# Mutating an antibody Fv against an ArsR family regulator

The site on this ArsR family transcriptional regulator from Anoxynatronum poses a mixed chemical problem. Charged side chains, glutamines, histidines and aliphatic groups lie close together across helices, strands and loops, and a binder has to compensate for the water it strips from each polar group.

Target sequence: MPHNSDNTTMIQLQQAADLLKAMGHPVRLCILKRLTDRGVTNVQQLQHCLSVPQSTVSQHLAVLRNAGIIQGQRQGLEIHYQIIHPQVPALIHQLQLSMNDDSSP

Starting Fv: VH: EVQLVESGGGVVQPGRSLRLSCAASEFTDSFDEYHWVRQAPGKGLEWVALIRILSGYKYYADSVKGRFTISRDNSKNTLYLQMNSLRAEDTAVYYCARRGYDEDEKPYFKEVWGQGTTVTVSS VL: EIVMTQSPAFMSATPGDKVNISCKASQDVEDAVNWYQQKPGEAAIFIIQEATTLQPGISPRFSGSGYGTDFTLTINNIESEDAAYYFCLQGVNVVSTFGGGTKVEIK

Structure prediction before any mutation:
Amino acid sequence: MPHNSDNTTMIQLQQAADLLKAMGHPVRLCILKRLTDRGVTNVQQLQHCLSVPQSTVSQHLAVLRNAGIIQGQRQGLEIHYQIIHPQVPALIHQLQLSMNDDSSP
Amino acid sequence: EVQLVESGGGVVQPGRSLRLSCAASEFTDSFDEYHWVRQAPGKGLEWVALIRILSGYKYYADSVKGRFTISRDNSKNTLYLQMNSLRAEDTAVYYCARRGYDEDEKPYFKEVWGQGTTVTVSS
Amino acid sequence: EIVMTQSPAFMSATPGDKVNISCKASQDVEDAVNWYQQKPGEAAIFIIQEATTLQPGISPRFSGSGYGTDFTLTINNIESEDAAYYFCLQGVNVVSTFGGGTKVEIK
């Protein structure tokens, strides 16, 4: 903790911690990687990638939405998502995640 | 429906700079992506750069990374491509393309291209 | 760099033919392949999104297939207006690359 920090420094540290907590789950990192790579996507495309039930994907999307990381927009019976947080794509790139694991070490 | 008009092309010497503009008939906050694509004379298409409107995040082809910068001016419905340290191999017709999000239709993106502006880099 | 190899580079077809254009990726690109039509001196037209999805206003004679590394654009009942260059584009990790193109002529 900074000894001479004012409220601004602690607010910035708290906001960064909250962002990392919101990202800190394997399903949410997969969602964010997909959105970073492909741009707009929907729940069905995320289910294909993640092999999890739609309800599970929807729960994790709500966490990311409530954290201000993604935005949803309804299109008919679907909701489409995109990352709106300007720092999240850079963080995802730094993690060097791969969705293609068939060429394991 | 959305129309794109590129401008700012011309003849320049190697090592110089040039800024291309892409004027859009409308420019809304949405899931839109804007791309620059180029085509050298008698050659195929080469993707150059994109910007995602909501995040503002930008991506570049390796051939132009560090030399070209994509940007936008919301007040003027205009997208830019700043091209620095130009090389002979940058000679091409440069197209602006809008991958416009259509919330009411499938597929959700429609893409339109401008007619292009020509950049010639020669000594 | 992901290389997209198109074949054939050139083909000639007769009206009514079924034409297949192949695009092969140097690595797995999932379904992240778009197809474009370009007539000489013109901007390209977007025809297929994400390997299989036909764009609005594009003739249903066009279709796309593939996943992973092998992709095909199919033109059924080809017409004289379909004479053009065709390009595939991969964007699996955002940084995109076009195939070399296929010139289709109609006799």
């Amino acid at each position: 903790m900074p000894h001479n920090s004012d409220n601004t420094t602690m607010i910035q540290l708290q906001q960064a911690a909250d962002l990392l907590k919101a990202m800190g789950h394997p399903v949410r990192l997969c969602i964010l990687k997909r959105l970073t790579d492909r741009g707009v996507t929907n729940v069905q495309q995320l289910q294909h990638c993640l092999s999890v039930p739609q309800s599970t994907v929807s729960q994790h999307l709500a966490v990311l939405r409530n954290a201000g990381i993604i935005q949803g927009q309804r299109q008919g019976l679907e909701i489409h998502y995109q990352i709106i947080h300007p720092q999240v794509p850079a963080l995802i790139h730094q993690l060097q995640l791969s969705m293609n694991d068939d060429s394991s070490p | 429906e959305v129309q794109l008009v590129e401008s700012g092309g011309g003849v320049v010497q190697p090592g110089r700079s040039l800024r291309l503009s892409c004027a859009a008939s409308e420019f809304t906050d949405s899931f839109d992506e804007y791309h620059w694509v180029r085509q050298a004379p008698g050659k195929g298409l080469e993707w150059v750069a994109l910007i995602r409107i909501l995040s503002g995040y930008k991506y570049y082809a390796d051939s132009v990374k560090g030399r070209f910068t994509i940007s936008r001016d919301n007040s003027k419905n205009t997208l830019y491509l700043q091209m620095n340290s130009l090389r002979a191999e940058d000679t091409a017709v440069y197209y602006c393309a809008r991958r416009g999000y259509d919330e009411d239709e499938k597929p959700y993106f429609k893409e339109v291209w401008g007619q292009g502006t020509t950049v010639t880099v020669s000594s | 760099e992901i290389v997209m190899t198109q074949s054939p580079a050139f083909m000639s077809a007769t009206p009514g033919d079924k034409v297949n254009i192949s695009c092969k990726a140097s690595q797995d690109v999932e379904d992240a392949v778009n197809w474009y039509q370009q007539k000489p001196g013109e901007a390209a037209i977007f025809i297929i999104q994400e390997a299989t999805t036909l764009q609005p206003g594009i003739s249903p004679r066009f279709s796309g297939s593939g996943y992973g590394t092998d992709f095909t654009l199919t033109i059924n009942n080809i017409e004289s207006e379909d004479a053009a260059y065709y390009f595939c584009l991969q964007g699996v990790n955002v940084v995109s690359t076009f195939g070399g193109g296929t010139k289709v002529e109609i006799k």

All structures and binding outcomes here come from computation, not measurement. Numbering is sequential along each chain and follows no antibody scheme. Each round mutates the incumbent, the best design so far.

## Round 1: heavy Ser30Gln

According to the prediction, heavy Ser30Gln makes the binder far worse at holding the target. The CDR-H1 serine only grazes target Gln82, and the mutant cannot be placed reliably. Glutamine may be too long here, though so faint a contact hardly explains the loss.

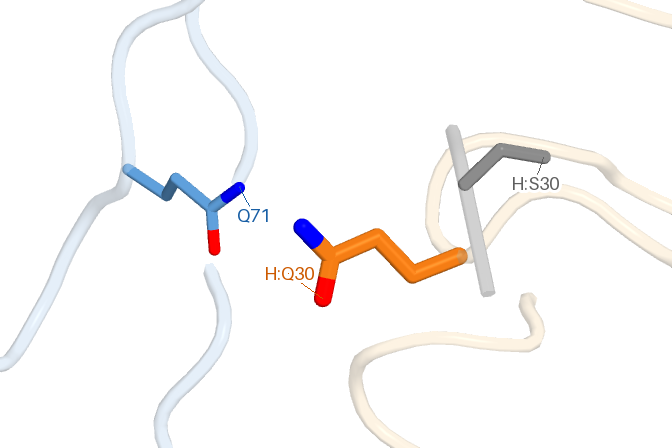
Heavy Ser30Gln overlaid on the earlier pose, with the old side chain gray, the new one orange and target Gln71 blue. Here and below, any dashes link polar atoms that lie close in one sampled model; some don't hold up in repeat predictions, and the text doesn't count them.

## Round 2: heavy Ser55Asp and light Asn93Arg

Per the model, binding after heavy Ser55Asp and light Asn93Arg moves sharply downward. Heavy Ser55 in CDR-H2 rests against target Ile84, while light Asn93 in CDR-L3 brushes target Lys33 and Asp37. No dependable complex emerges. A carboxylate beside isoleucine could be costly, but the two effects cannot be separated.

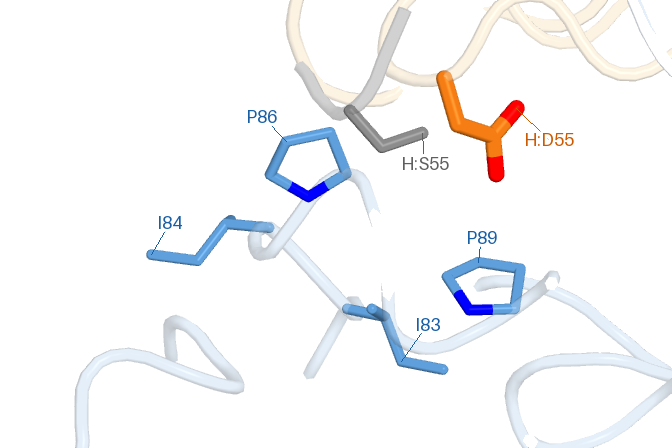
Heavy Ser55Asp with target Ile83, Ile84, Pro86 and Pro89.

## Round 3: heavy Tyr59Glu

In predicted binding, heavy Tyr59Glu leaves the binder far inferior to the incumbent. This CDR-H2 tyrosine lies against target His93 and hydrogen-bonds to it. With glutamate the binding geometry becomes uncertain, suggesting that a carboxylate cannot replace the phenol ring.

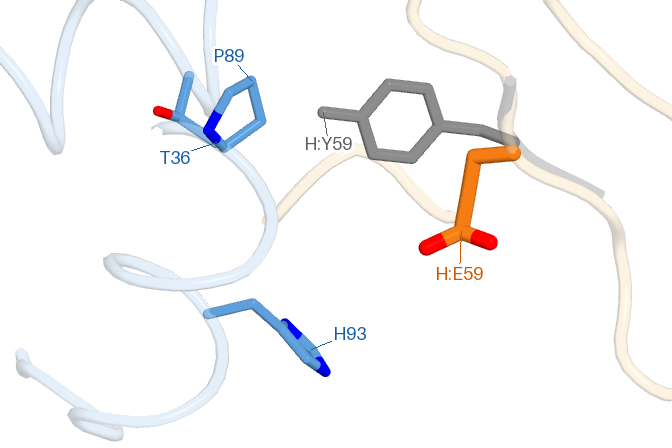
Heavy Tyr59Glu with target Thr36, Pro89 and His93.

## Round 4: heavy Tyr101Gln

Computed against the incumbent, heavy Tyr101Gln is roughly flat for binding. The CDR-H3 tyrosine contacts target Gln73 and His80, hydrogen-bonding to the latter. Glutamine keeps both His80 interactions and trades Gln73 for Gln75, so the ring seems dispensable. The starting design stays.

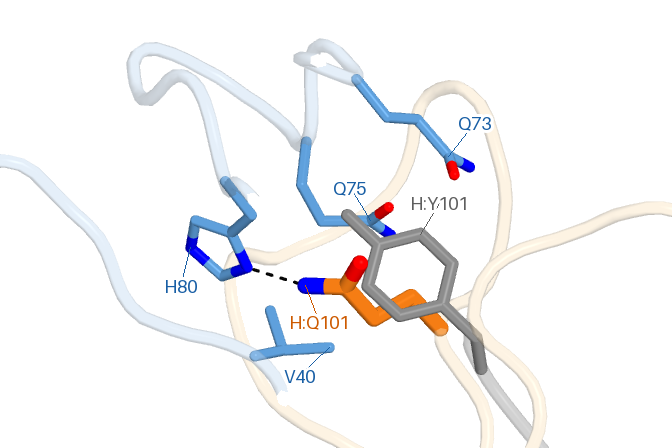
Heavy Tyr101Gln with target Val40, Gln73, Gln75 and His80.

## Round 5: heavy Tyr59Arg

Heavy Tyr59Arg is predicted to make the binder much worse at holding the target. It removes the tyrosine that engages target His93, and no trustworthy pose results. Since both charges fare badly, the position probably needs a neutral aromatic group that can hydrogen-bond.

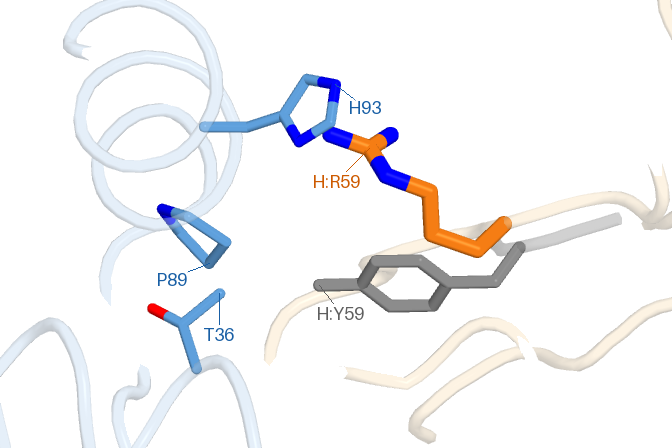
Heavy Tyr59Arg with target Thr36, Pro89 and His93.

## Round 6: light Glu30Tyr

Modelled binding after light Glu30Tyr falls far below the incumbent's. The CDR-L1 glutamate forms salt bridges with target Arg34 and Arg38, whereas the mutant finds no convincing placement. Losing the negative charge beside two arginines is the likely cause.

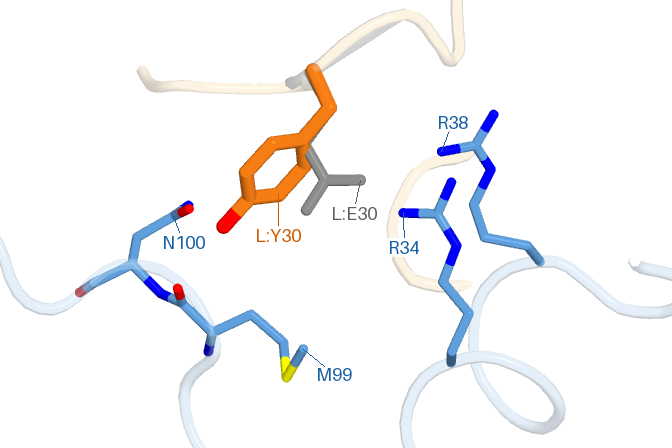
Light Glu30Tyr overlaid on the earlier pose, with target Arg34, Arg38, Met99 and Asn100.

## Round 7: heavy Leu54Gly and light Gln27Tyr

For binding the target, heavy Leu54Gly with light Gln27Tyr is expected to be superior to the incumbent. The CDR-H2 leucine leans on target Ile84; glycine only skims Gln82, Ile83 and Ile84. Light Gln27 has no lasting contact, and its replacement just reaches target Asn100.

Nearby, heavy Ser30 gains a backbone hydrogen bond to target Gln82 and heavy Ser55 settles against target Ile83, while heavy Phe31 loses target His80. Glycine may let the loop sit closer, but neither mutation is tested alone. Both are carried forward.

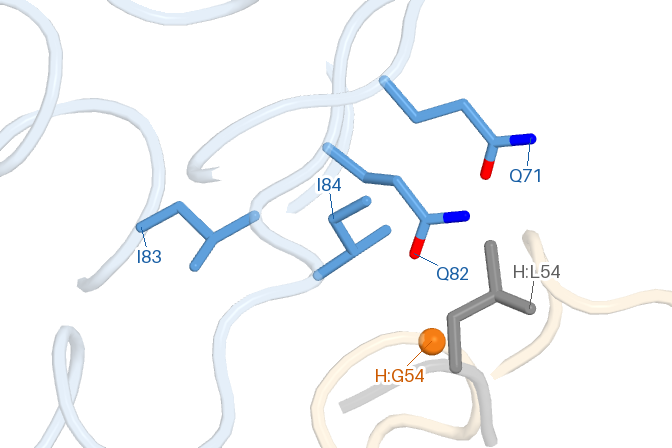
Heavy Leu54Gly with target Gln71, Gln82, Ile83 and Ile84.

## Round 8: light Gly91Arg

The computed outcome of light Gly91Arg is negative for binding. The CDR-L3 glycine lightly touches target Asp37 and Arg38; arginine grazes only Arg38. Heavy Phe31 and Tyr108 gain contact with target His80, but added bulk and positive charge near Arg38 plausibly outweigh this.

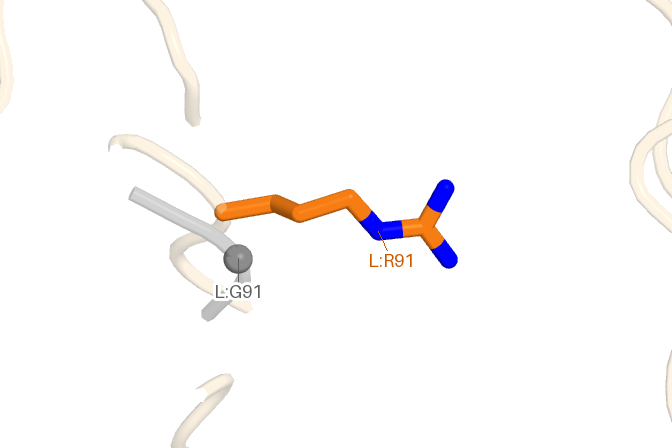
Light Gly91Arg, with no target residue near enough to draw.

## Round 9: light Val94Gly

According to the prediction, light Val94Gly makes the binder better at holding the target. In the incumbent, this CDR-L3 valine has only marginal contact with target Thr36 and Asp37. Glycine forms a backbone-to-backbone hydrogen bond with Asp37, perhaps because the main chain can now approach.

Heavy Ser55 gains the same kind of bond with target Ile83, heavy Ser30 adds a hydrogen bond to target Gln82, and heavy Arg52 meets target Gly39. This becomes the incumbent.

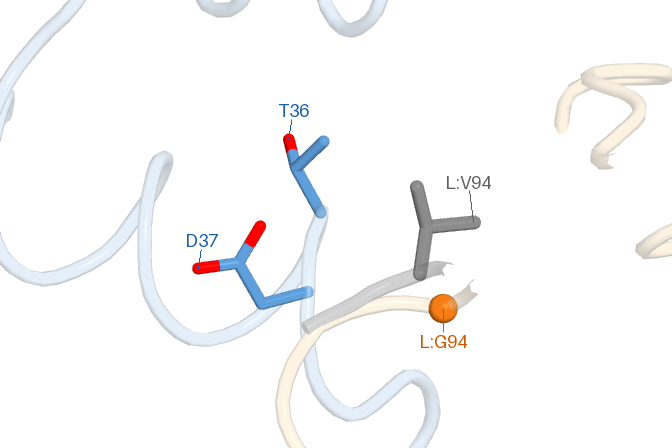
Light Val94Gly with target Thr36 and Asp37.

## Round 10: heavy Ser55Thr

Per the model, binding after heavy Ser55Thr moves downward. Threonine retains serine's packing against target Ile83 and Pro89 and adds Ile84, but loses the backbone bond to Ile83. Its branching may disturb that pairing. Elsewhere, heavy Tyr101 loses target Val40, and new hydrogen bonds to target His80 and Gln75 apparently do not compensate.

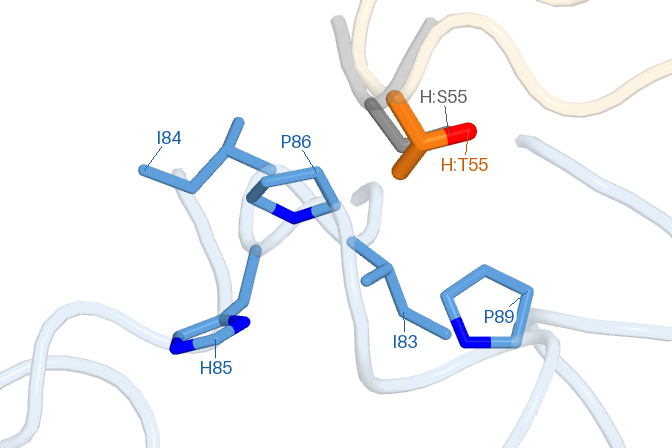
Heavy Ser55Thr with target Ile83, Ile84, His85, Pro86 and Pro89.

## Round 11: heavy Tyr101Leu

In predicted binding, heavy Tyr101Leu makes the binder superior to the incumbent. Tyrosine at this stage sits against target Val40 and His80; leucine keeps both and adds Gln73 and Gln75. Heavy Lys106 and Tyr108 also gain backbone hydrogen bonds to target Gln75. A compact nonpolar side chain seems to seat CDR-H3 better, and the mutation is kept.

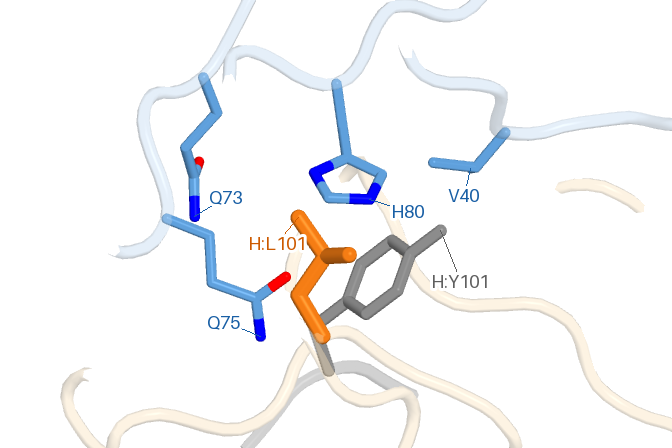
Heavy Tyr101Leu with target Val40, Gln73, Gln75 and His80.

## Round 12: heavy Asp104Tyr

Computed against the incumbent, heavy Asp104Tyr is essentially flat for binding. The CDR-H3 aspartate brushes target Gln75 and tyrosine finds no stable partner, so little seems at stake. The incumbent stands.

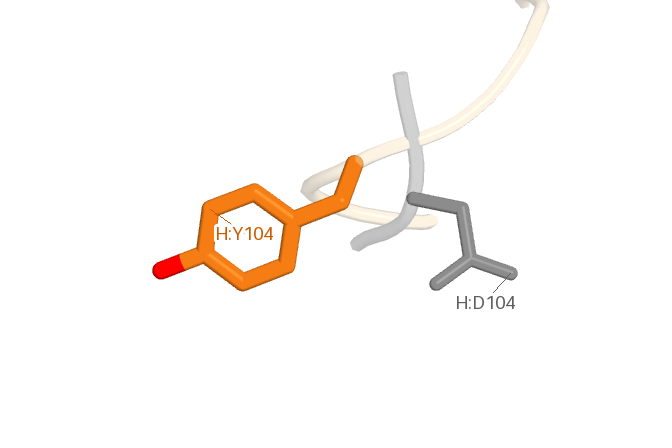
Heavy Asp104Tyr, with no target residue near enough to draw.

## Round 13: heavy Tyr57Arg

The prediction has heavy Tyr57Arg making the binder far worse at holding the target. The CDR-H2 tyrosine covers target Pro89, Ala90 and His93 on a helix. Arginine keeps only Pro89 and forms a salt bridge with target Asp102. Heavy Arg52 gains a hydrogen bond to the target Leu35 backbone, but heavy Tyr59 loses its packing against target His93. Aromatic coverage appears to matter more than the new polar contacts.

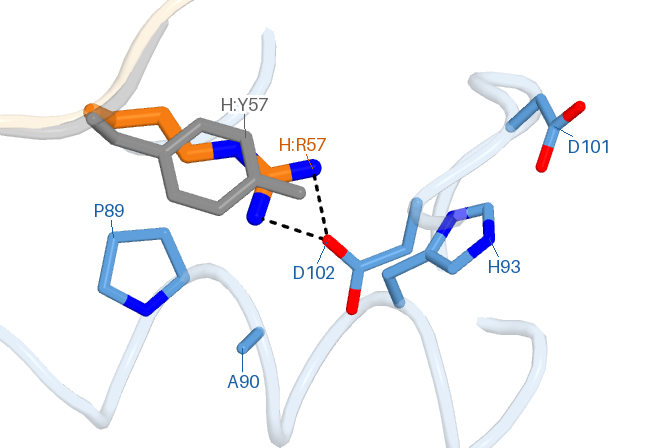
Heavy Tyr57Arg with target Pro89, Ala90, His93, Asp101 and Asp102.

## Round 14: heavy Ser30Asn

Modelled binding after heavy Ser30Asn moves neither up nor down appreciably. Asparagine preserves the hydrogen bond to target Gln71 and the backbone bond to Gln82, exchanging serine's other Gln82 bond for contact with Ile84. Being shorter than glutamine may help it fit, though the surrounding design has also changed since that test. Serine stays.

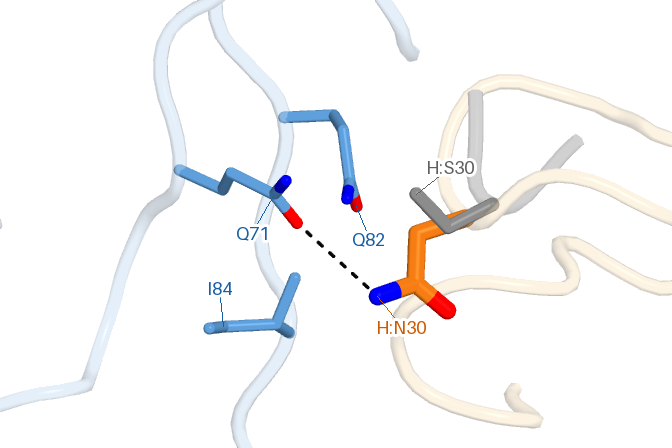
Heavy Ser30Asn with target Gln71, Gln82 and Ile84.

## Round 15: light Gly91Asn

Light Gly91Asn is expected to leave binding on par with the incumbent. Both residues only skirt target Asp37 and Arg38, which suggests that arginine's penalty comes from its size or charge. Glycine is retained.

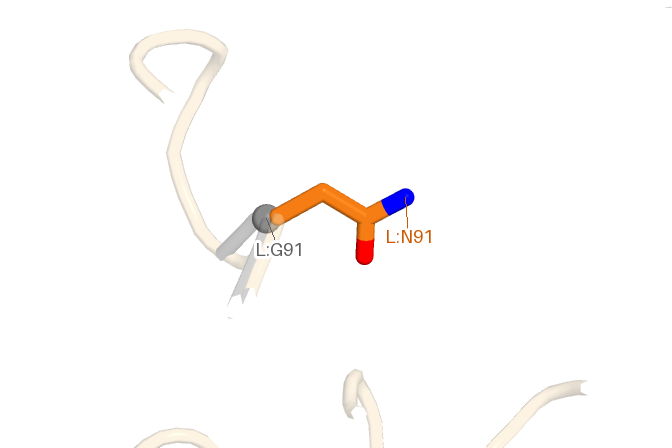
Light Gly91Asn, with no target residue near enough to draw.

## Round 16: light Asp28Glu

The computed outcome of light Asp28Glu is about flat for binding. Neither acid holds a persistent target contact from this CDR-L1 position, and the charge is unchanged. The mutation is not adopted.

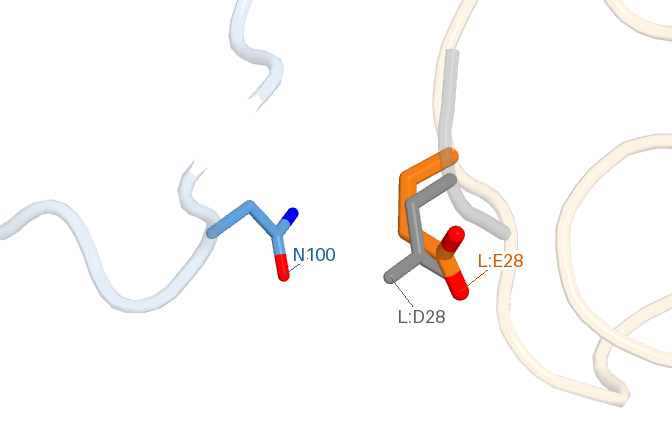
Light Asp28Glu with target Asn100.

## The resulting design and what the predictions favor

The best design comes from round 11 and carries heavy Leu54Gly and Tyr101Leu with light Gln27Tyr and Val94Gly. Its predicted binding is far better than the starting design's, and its interface is modelled with confidence.

Final Fv: VH: EVQLVESGGGVVQPGRSLRLSCAASEFTDSFDEYHWVRQAPGKGLEWVALIRIGSGYKYYADSVKGRFTISRDNSKNTLYLQMNSLRAEDTAVYYCARRGLDEDEKPYFKEVWGQGTTVTVSS VL: EIVMTQSPAFMSATPGDKVNISCKASYDVEDAVNWYQQKPGEAAIFIIQEATTLQPGISPRFSGSGYGTDFTLTINNIESEDAAYYFCLQGVNGVSTFGGGTKVEIK

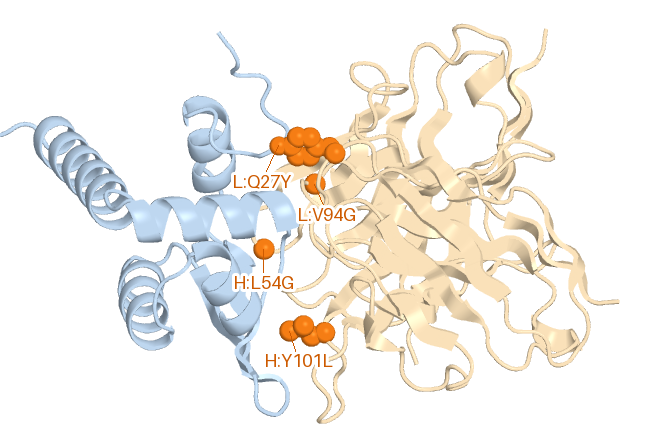
The final complex, with the target pale blue, the binder pale orange and side chains that differ from the start as orange spheres.

The predictions favor tyrosines at heavy 57 and 59 against the target helix bearing His93, and an acid at light 30 facing target Arg34 and Arg38. Light Asp31 and Glu50 also pair with Arg38, while heavy Phe31 covers the target's strands and heavy Arg52 bonds to its backbone, though these positions are untested.

Compact leucine is preferred at heavy 101, beside target Val40 and His80. Where backbones meet, small residues do best: glycine at light 94 and serine at heavy 55, possibly helped by glycine at heavy 54. Heavy 30 suits a short polar side chain.

The changes to avoid are charged replacements for heavy Tyr57 and Tyr59, loss of the acid at light 30, arginine at light 91, glutamine at heavy 30 and branching at heavy 55.